Edits to an antibody Fv modelled against a Clostridium helix-turn-helix protein

The surface covered by the binder was largely helical. It joined a stretch near the target's N-terminus, where aromatic side chains flanked arginines and a glycine, to a positively charged patch further along the chain. The target was a helix-turn-helix domain-containing protein from Clostridium, possibly a single domain of it, and the binder was an antibody Fv. Every structure and binding outcome described here came from prediction, and nothing was measured.

Target sequence: MSKVLFLRRGYAIPQELVADKLGISRKTLRKKEKGEGDFTKSEMIAYTDILKNYDPELTVDEIFFN

Starting design: VH: QVQLLESGGGLVQPGGSLRLSCAASGFTINDYAISWVRQAPGKGLEWVSGIVVSLDITYYADSVKGRFTISRDNSKNTLYLQMNSLRAEDTAVYYCARDPEEDSLDLSFAYWGQGTLVTVSS VL: QSVLTQPPSASGTPGQRVTISCSGSSSNDDDDDVSWYQQLPGTAPKLLIYKNNKRPSGVPDRFSGSKSGTSASLAISGLQSEDEADYYCSAFDDSRNTAVFGGGTKLTVL

The two are predicted to dock like this:
Amino acid sequence: MSKVLFLRRGYAIPQELVADKLGISRKTLRKKEKGEGDFTKSEMIAYTDILKNYDPELTVDEIFFN
Amino acid sequence: QVQLLESGGGLVQPGGSLRLSCAASGFTINDYAISWVRQAPGKGLEWVSGIVVSLDITYYADSVKGRFTISRDNSKNTLYLQMNSLRAEDTAVYYCARDPEEDSLDLSFAYWGQGTLVTVSS
Amino acid sequence: QSVLTQPPSASGTPGQRVTISCSGSSSNDDDDDVSWYQQLPGTAPKLLIYKNNKRPSGVPDRFSGSKSGTSASLAISGLQSEDEADYYCSAFDDSRNTAVFGGGTKLTVL
Repeated sequence: MSKVLFLRRGYAIPQELVADKLGISRKTLRKKEKGEGDFTKSEMIAYTDILKNYDPELTVDEIFFN
Repeated sequence: QVQLLESGGGLVQPGGSLRLSCAASGFTINDYAISWVRQAPGKGLEWVSGIVVSLDITYYADSVKGRFTISRDNSKNTLYLQMNSLRAEDTAVYYCARDPEEDSLDLSFAYWGQGTLVTVSS
Repeated sequence: QSVLTQPPSASGTPGQRVTISCSGSSSNDDDDDVSWYQQLPGTAPKLLIYKNNKRPSGVPDRFSGSKSGTSASLAISGLQSEDEADYYCSAFDDSRNTAVFGGGTKLTVL
């Protein structure tokens, strides 16, 4: 399981909340979380900002380039 | 050599309380998602509660939310299920079960204990 | 609330291939991974398939899983008498952060 998907599920963050913040569809989010497409730099930054509400020490590198 | 051992089942009256234990060996509970799954006699499987120990986050089925509490003691490598306000429909064999991989929340259970029977009857 | 629907029973003869279906009622996407379990009488469930089509170590390759949309299938080829058991599908419910099990399928080997 990708780190980003593990954290989203672990913190029980709704797919729609993340999809809206990233400016992508829920279907596109699911594909990218499974590794069936790449997140853009702006999407990684926005996703990391969401996850920092739960753990402020998280970084883009830890989540996406681990 | 991964093992899960449930204990603490027994006979209890409606409205009563019981605490189940799940002793883990062959792995550290901190690295995994672990759940309680129950099966009423002659019925199917029902997921009850889970924990992602590393994140310290707990999850509950609607049928038990507010009555059951999952917890852990890392020093004993053990999980607990505190069951309060027990009802006849809580009668089941309770299993402790683990996800297959570290740092995963799939709720796909690669390892199971033998179960412990809880009977709620007046 | 997600519901996974399985046929209550299935049957076959030794050597036959049988399939057991698992249908989701509330999921319109193909994102939810399906797992399959075998439960022999008086025993704990055993994981046969996870992530739709992956077998844990020690599960024979005559057990296979597939998924198309909200419909999943367990196939058992070369059916053996010891395959007589109850079979459950399950999925992660992302909207509720819970697991859902199907009602189970009793497989009889004739």

Residues were numbered sequentially along each chain, without an antibody numbering scheme. Binder residues are marked VH or VL, and residues with no chain label belong to the target.

In the starting model, VH V52, VH L55, VH D103 and VH L105 gathered around F6, while VH I57 rested against Y11 and VH Y59 hydrogen-bonded to the backbone of G10. R9 lay among VH L105, VH D106, VL F92, VL D94 and VL N97, and the aspartates of CDR-L1 faced R30 and K34. Each mutant was made from the best design so far, called the baseline, and compared with it.

VL F92->Y, in CDR-L3, left predicted binding essentially unchanged. The tyrosine lay against R9 as the phenylalanine had, and elsewhere VH D106 came into contact with M1. The added hydroxyl made no hydrogen bond to the target, so the ring appeared to do the same job in both. The starting design remained the baseline.

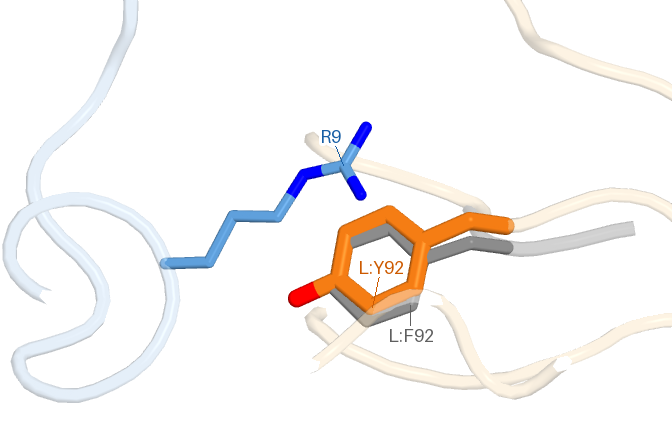
VL F92->Y is shown beside R9, with the old side chain in gray, the new one in orange and the target in blue. Each close-up shows one of several predicted models, with close polar atoms joined by dashes; a bond that most other predictions lack is treated as absent in the text.

With VH L105->Q, in CDR-H3, the modelled interaction became much weaker. The leucine had fitted against F6 and R9 while its backbone hydrogen-bonded to R9. Glutamine kept the R9 contacts and added a hydrogen bond to the backbone of G10, and VH Y59 gained one to the backbone of R9, but the contact with F6 disappeared. The new polar bonds apparently could not replace nonpolar contact with the aromatic ring, and the edit was dropped.

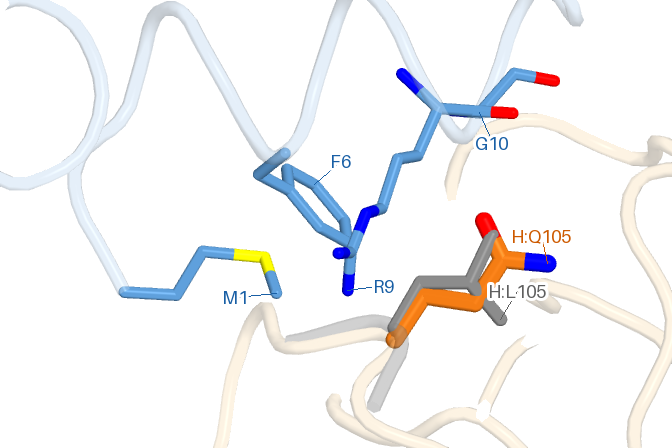
VH L105->Q is shown with M1, F6, R9 and G10 of the target.

VH L105->D was predicted to weaken binding greatly. The mutant could not be placed reliably on the target, so its contacts could not be read. Aspartate might seem a natural partner for R9, but it is shorter than leucine and costly to remove from water, which probably made it a poor neighbor for F6. The leucine stayed.

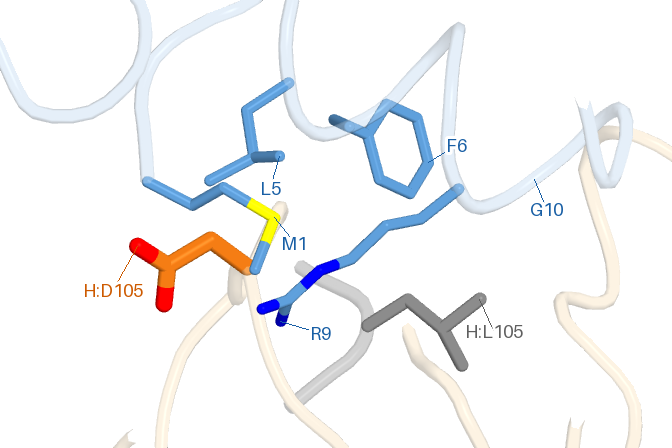
VH L105->D is laid onto the earlier design's pose, with M1, L5, F6, R9 and G10 drawn.

Predicted binding was also sharply reduced by VH L105->S, and again no trustworthy binding arrangement emerged. Serine is small and uncharged, so charge alone could not account for the losses at this position. What glutamine, aspartate and serine all lacked was leucine's hydrophobic bulk between F6 and R9, the likeliest common cause. The baseline did not change.

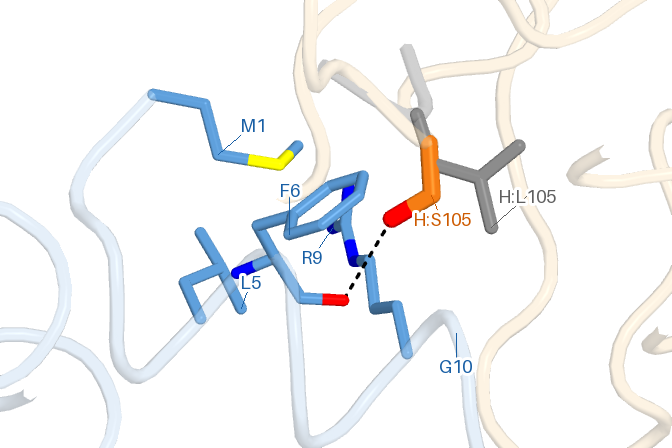
VH L105->S is shown with the target's M1, L5, F6, R9 and G10.

VL D31->K, a charge reversal in CDR-L1, made little difference to the modelled interaction. The aspartate had lain against R30, formed a salt bridge with it and hydrogen-bonded to K34 through its backbone, whereas the lysine held no lasting contact with the target. Meanwhile VL D30 paired with R26 and VL D32 with K34. This run of aspartates seemed able to cover for a missing member, but the edit brought no gain and was not kept.

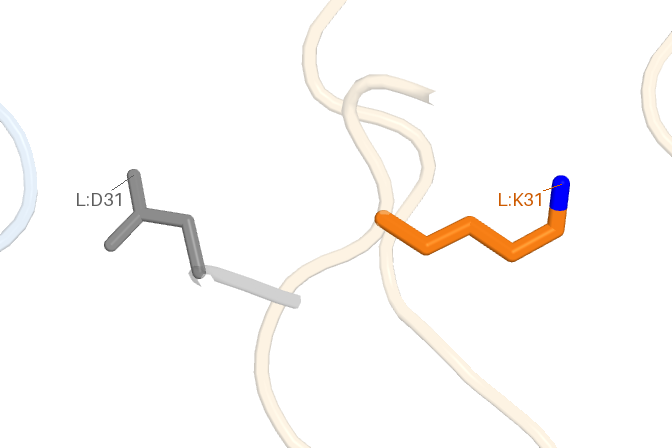
VL D31->K is shown with the old binder laid onto the new pose and no target residue near enough to be drawn.

VH D106->L, in CDR-H3, was predicted to strengthen binding. It gave up a salt bridge with R9 for a contact with M1, which VH S104 now touched as well. Leucine suits the nonpolar side chain of methionine, and the salt bridge may have been expendable because R9 had another acidic partner in VL D94. This mutant became the baseline.

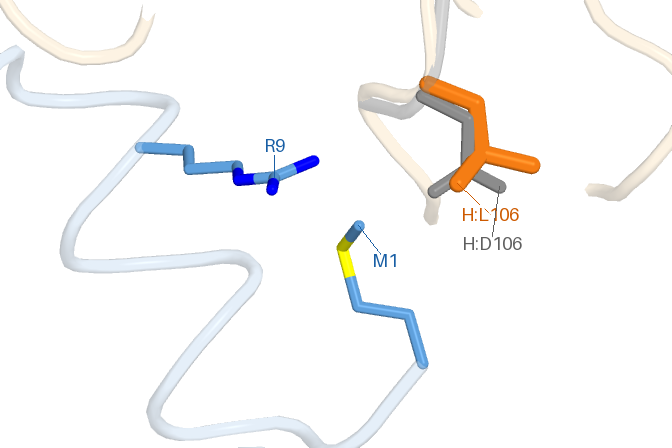
VH D106->L is shown with M1 and R9.

The modelled interaction grew stronger with VL N97->V, in CDR-L3. Asparagine had touched A12 and hydrogen-bonded to the backbone of R9, and valine kept only the A12 contact. Elsewhere VH L105 settled against F6 more consistently than in the baseline, while the salt bridge from VL D33 to K34 and the contact between VL D94 and Q15 lapsed. These mixed changes did not clearly explain the gain, although better seating on F6 may have contributed. The edit was carried forward alongside VH D106->L.

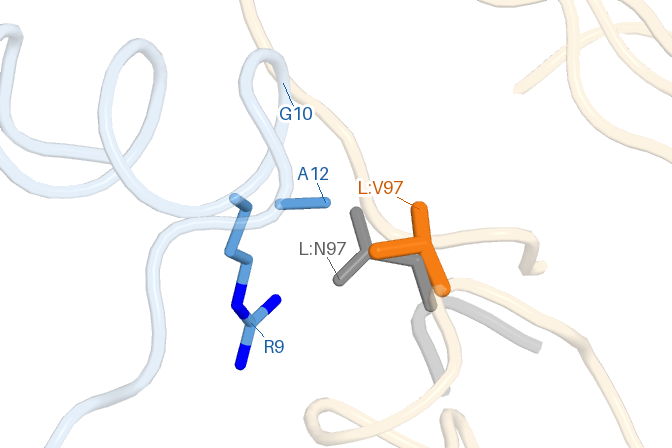
VL N97->V is shown with R9, G10 and A12.

VH D103->L, in CDR-H3, reduced predicted binding. In the baseline the aspartate only grazed M1 and F6, and the leucine made fuller contact with F6. However, VH L105 lost its own contact with F6, and both VH S104 and VH L106 came away from M1, although VL D33 regained K34. The new leucine seemed to displace useful contacts made by the rest of its loop, and it was discarded.

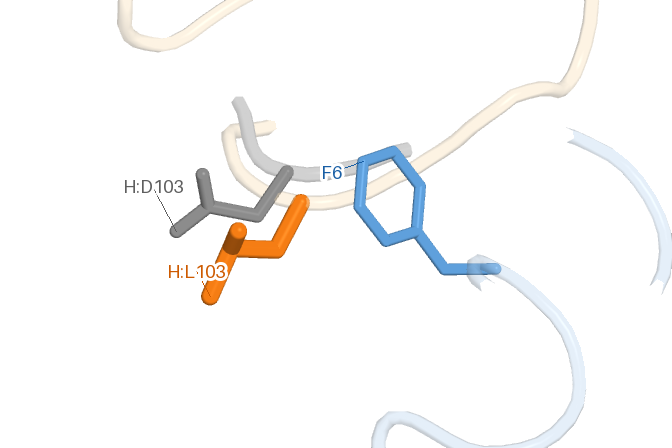
VH D103->L is shown next to F6.

VH L105->Q, repeated on the updated baseline, was predicted to weaken binding severely. As before, glutamine held on to R9 and hydrogen-bonded to the backbone of G10 but did not engage F6. In CDR-L1, VL D31 exchanged a hydrogen bond to Q15 for a backbone bond to K34, and VL D33 paired with K34. The neighboring leucine at VH 106 evidently could not stand in for VH L105, which was retained.

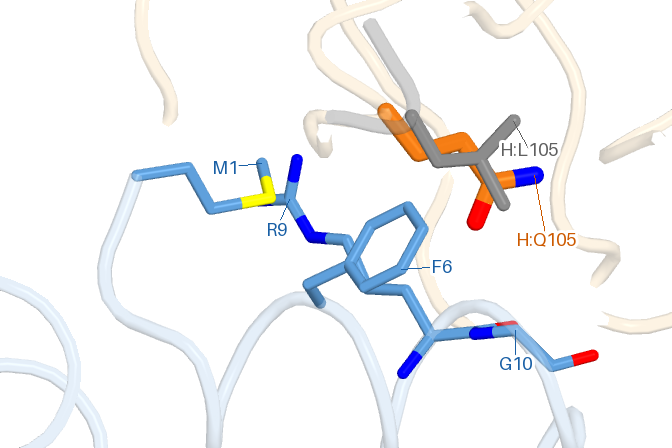
The repeated VH L105->Q edit is shown with M1, F6, R9 and G10.

Predicted binding improved with VH I57->R, in CDR-H2. Isoleucine had simply rested against Y11. Arginine preserved that contact and added hydrogen bonds to the backbone of G10 and Y11, while VL D94 recovered its contact with Q15. The long side chain can lie along an aromatic ring and still donate hydrogen bonds to backbone carbonyls, which probably explains why a positive residue suited this part of a target rich in basic residues. The edit joined VH D106->L and VL N97->V in the baseline.

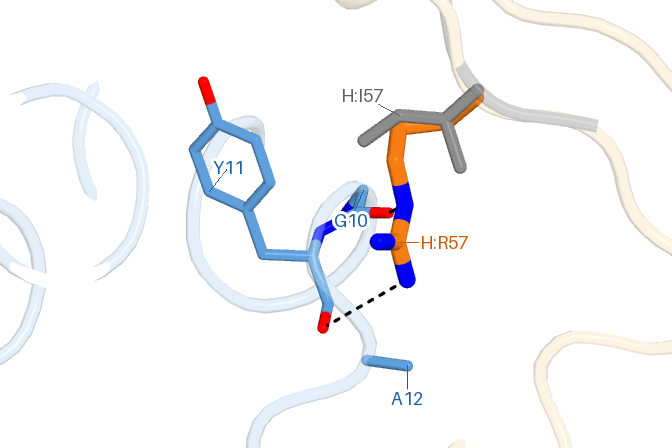
VH I57->R is shown with G10, Y11 and A12.

VL F92->I neither strengthened nor weakened the modelled interaction appreciably. Isoleucine took the place of the ring against R9. Taken with the earlier tyrosine, this suggested that a sizeable, mostly nonpolar side chain was enough here and that it need not be aromatic. Phenylalanine was kept.

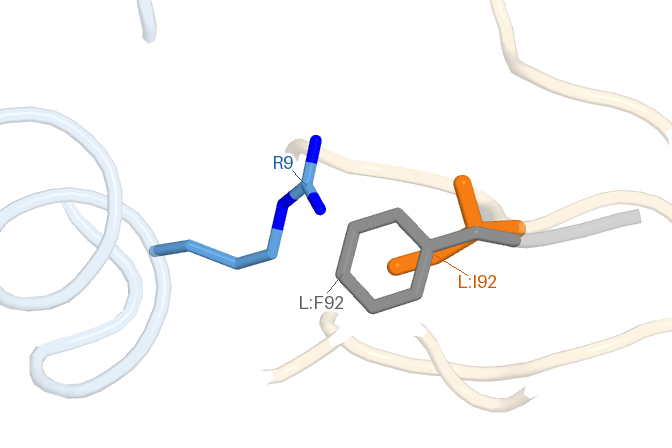
VL F92->I is shown against R9.

After VL D33->E, in CDR-L1, predicted binding was about the same. The aspartate formed a salt bridge with K34 in the current baseline, whereas the longer glutamate found no stable partner on the target. That bridge had come and gone in earlier mutants and probably contributed little, as is common for ion pairs exposed to water. The edit was not adopted.

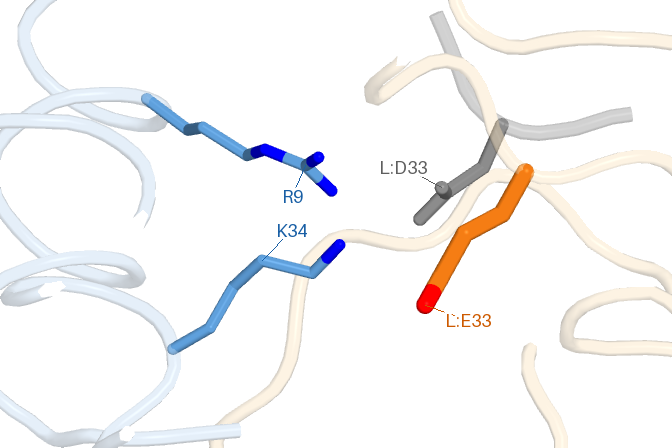
VL D33->E is shown with R9 and K34.

VL V97->I left the modelled interaction at much the same strength. The larger side chain kept the contact with A12 and also reached R9. That extra contact brought no evident benefit, so valine remained.

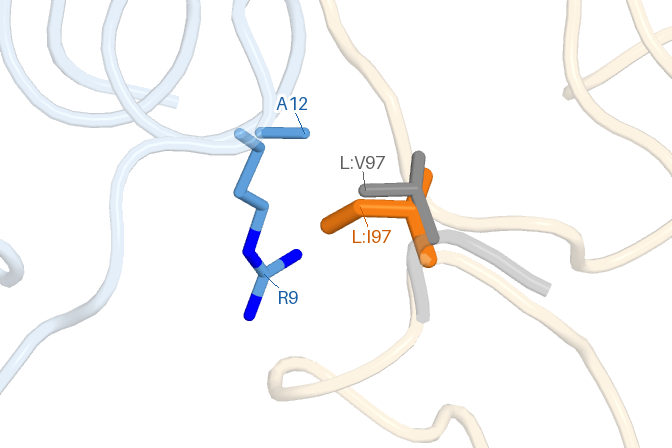
VL V97->I is shown with R9 and A12.

Predicted binding was likewise unchanged by VL V97->S. Serine lost the A12 contact and hydrogen-bonded to the backbone of R9, as the original asparagine had, while VL D29 lost its salt bridge with R30. Since serine, valine and isoleucine fared alike, hydrophobicity alone could not explain the earlier gain over asparagine, and the contacts offered no clear alternative. Valine was again retained.

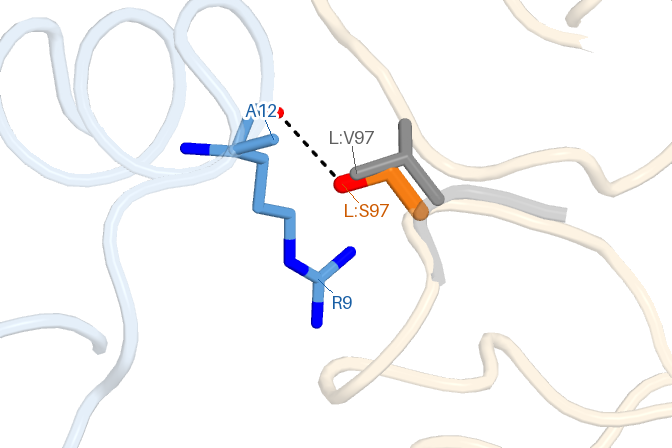
VL V97->S is shown with R9 and A12.

The modelled interaction got weaker with VH L55->F, in CDR-H2. Leucine had touched F6, G10 and Y11, while phenylalanine kept F6 and G10 but traded Y11 for L7. VH D103 moved against F6, and VH R57 lost its hydrogen bonds to the backbone of G10 and Y11. The bulkier ring probably shifted the loop enough to pull the arginine out of position, and the edit was rejected.

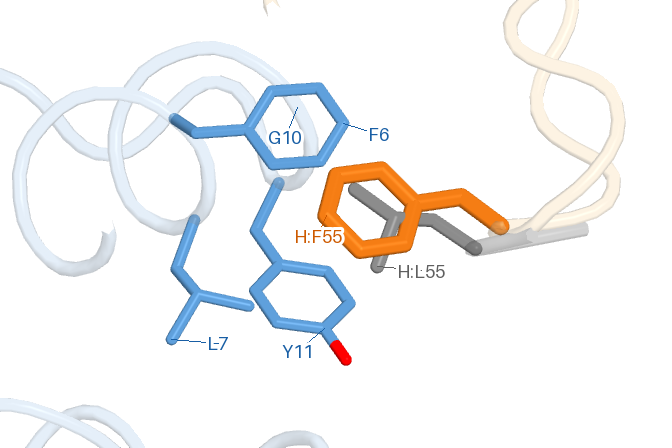
VH L55->F is shown with F6, L7, G10 and Y11.

VL D30->E, in CDR-L1, had no clear effect on predicted binding. The aspartate's salt bridge with R30 was lost, and the glutamate made no persistent contact with the target. VL D29 and VL D31 also paired with R30 in the baseline and presumably made this bridge dispensable. The baseline stood.

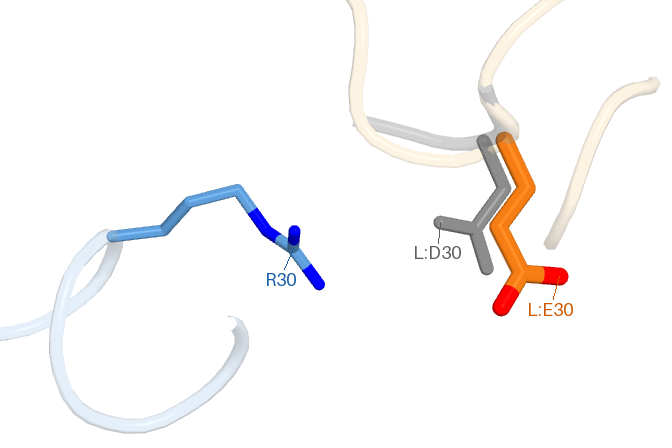
VL D30->E is shown with R30.

The best design overall was therefore VH I57->R + VH D106->L + VL N97->V. Its predicted binding was much stronger than that of the starting design, and its interface was modelled with confidence.

Final design: VH: QVQLLESGGGLVQPGGSLRLSCAASGFTINDYAISWVRQAPGKGLEWVSGIVVSLDRTYYADSVKGRFTISRDNSKNTLYLQMNSLRAEDTAVYYCARDPEEDSLLLSFAYWGQGTLVTVSS VL: QSVLTQPPSASGTPGQRVTISCSGSSSNDDDDDVSWYQQLPGTAPKLLIYKNNKRPSGVPDRFSGSKSGTSASLAISGLQSEDEADYYCSAFDDSRVTAVFGGGTKLTVL

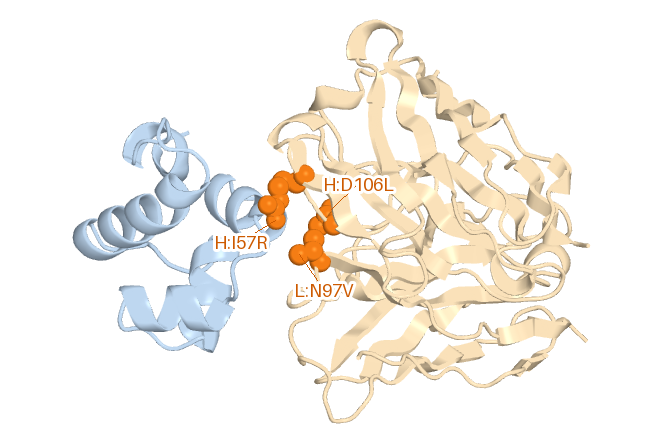
The whole final complex is shown with the target in pale blue, the binder in pale orange and the side chains that differ from the start as orange spheres.

Taken together, the predictions favored a binder anchored on the target's stretch from F6 to Y11. The clearest preference was for a hydrophobic side chain at VH 105, where leucine spanned F6 and R9 and every polar replacement tried was heavily penalized. Around it, the models favored leucine over aspartate at VH 106 to meet M1, leucine at VH 55 against F6, G10 and Y11, and arginine at VH 57 to lie along Y11 and hydrogen-bond to the target's backbone. VH V52 on F6, VH Y59 at G10 and the salt bridges from VL D94 to R8 and R9 were also part of the final interface, but were never varied.

The light chain positions that were tested were more permissive. VL 92 accepted phenylalanine, tyrosine or isoleucine against R9, and at VL 97 valine was preferred to asparagine, with isoleucine or serine serving about as well. The acidic CDR-L1 complemented R26, R30 and K34, although none of the aspartates edited there was individually needed for predicted binding. The predictions argued against giving up the contact between VH 105 and F6 for extra hydrogen bonds, and against crowding F6 with phenylalanine at VH 55 or leucine at VH 103, where a new contact came at the expense of those made by neighboring residues.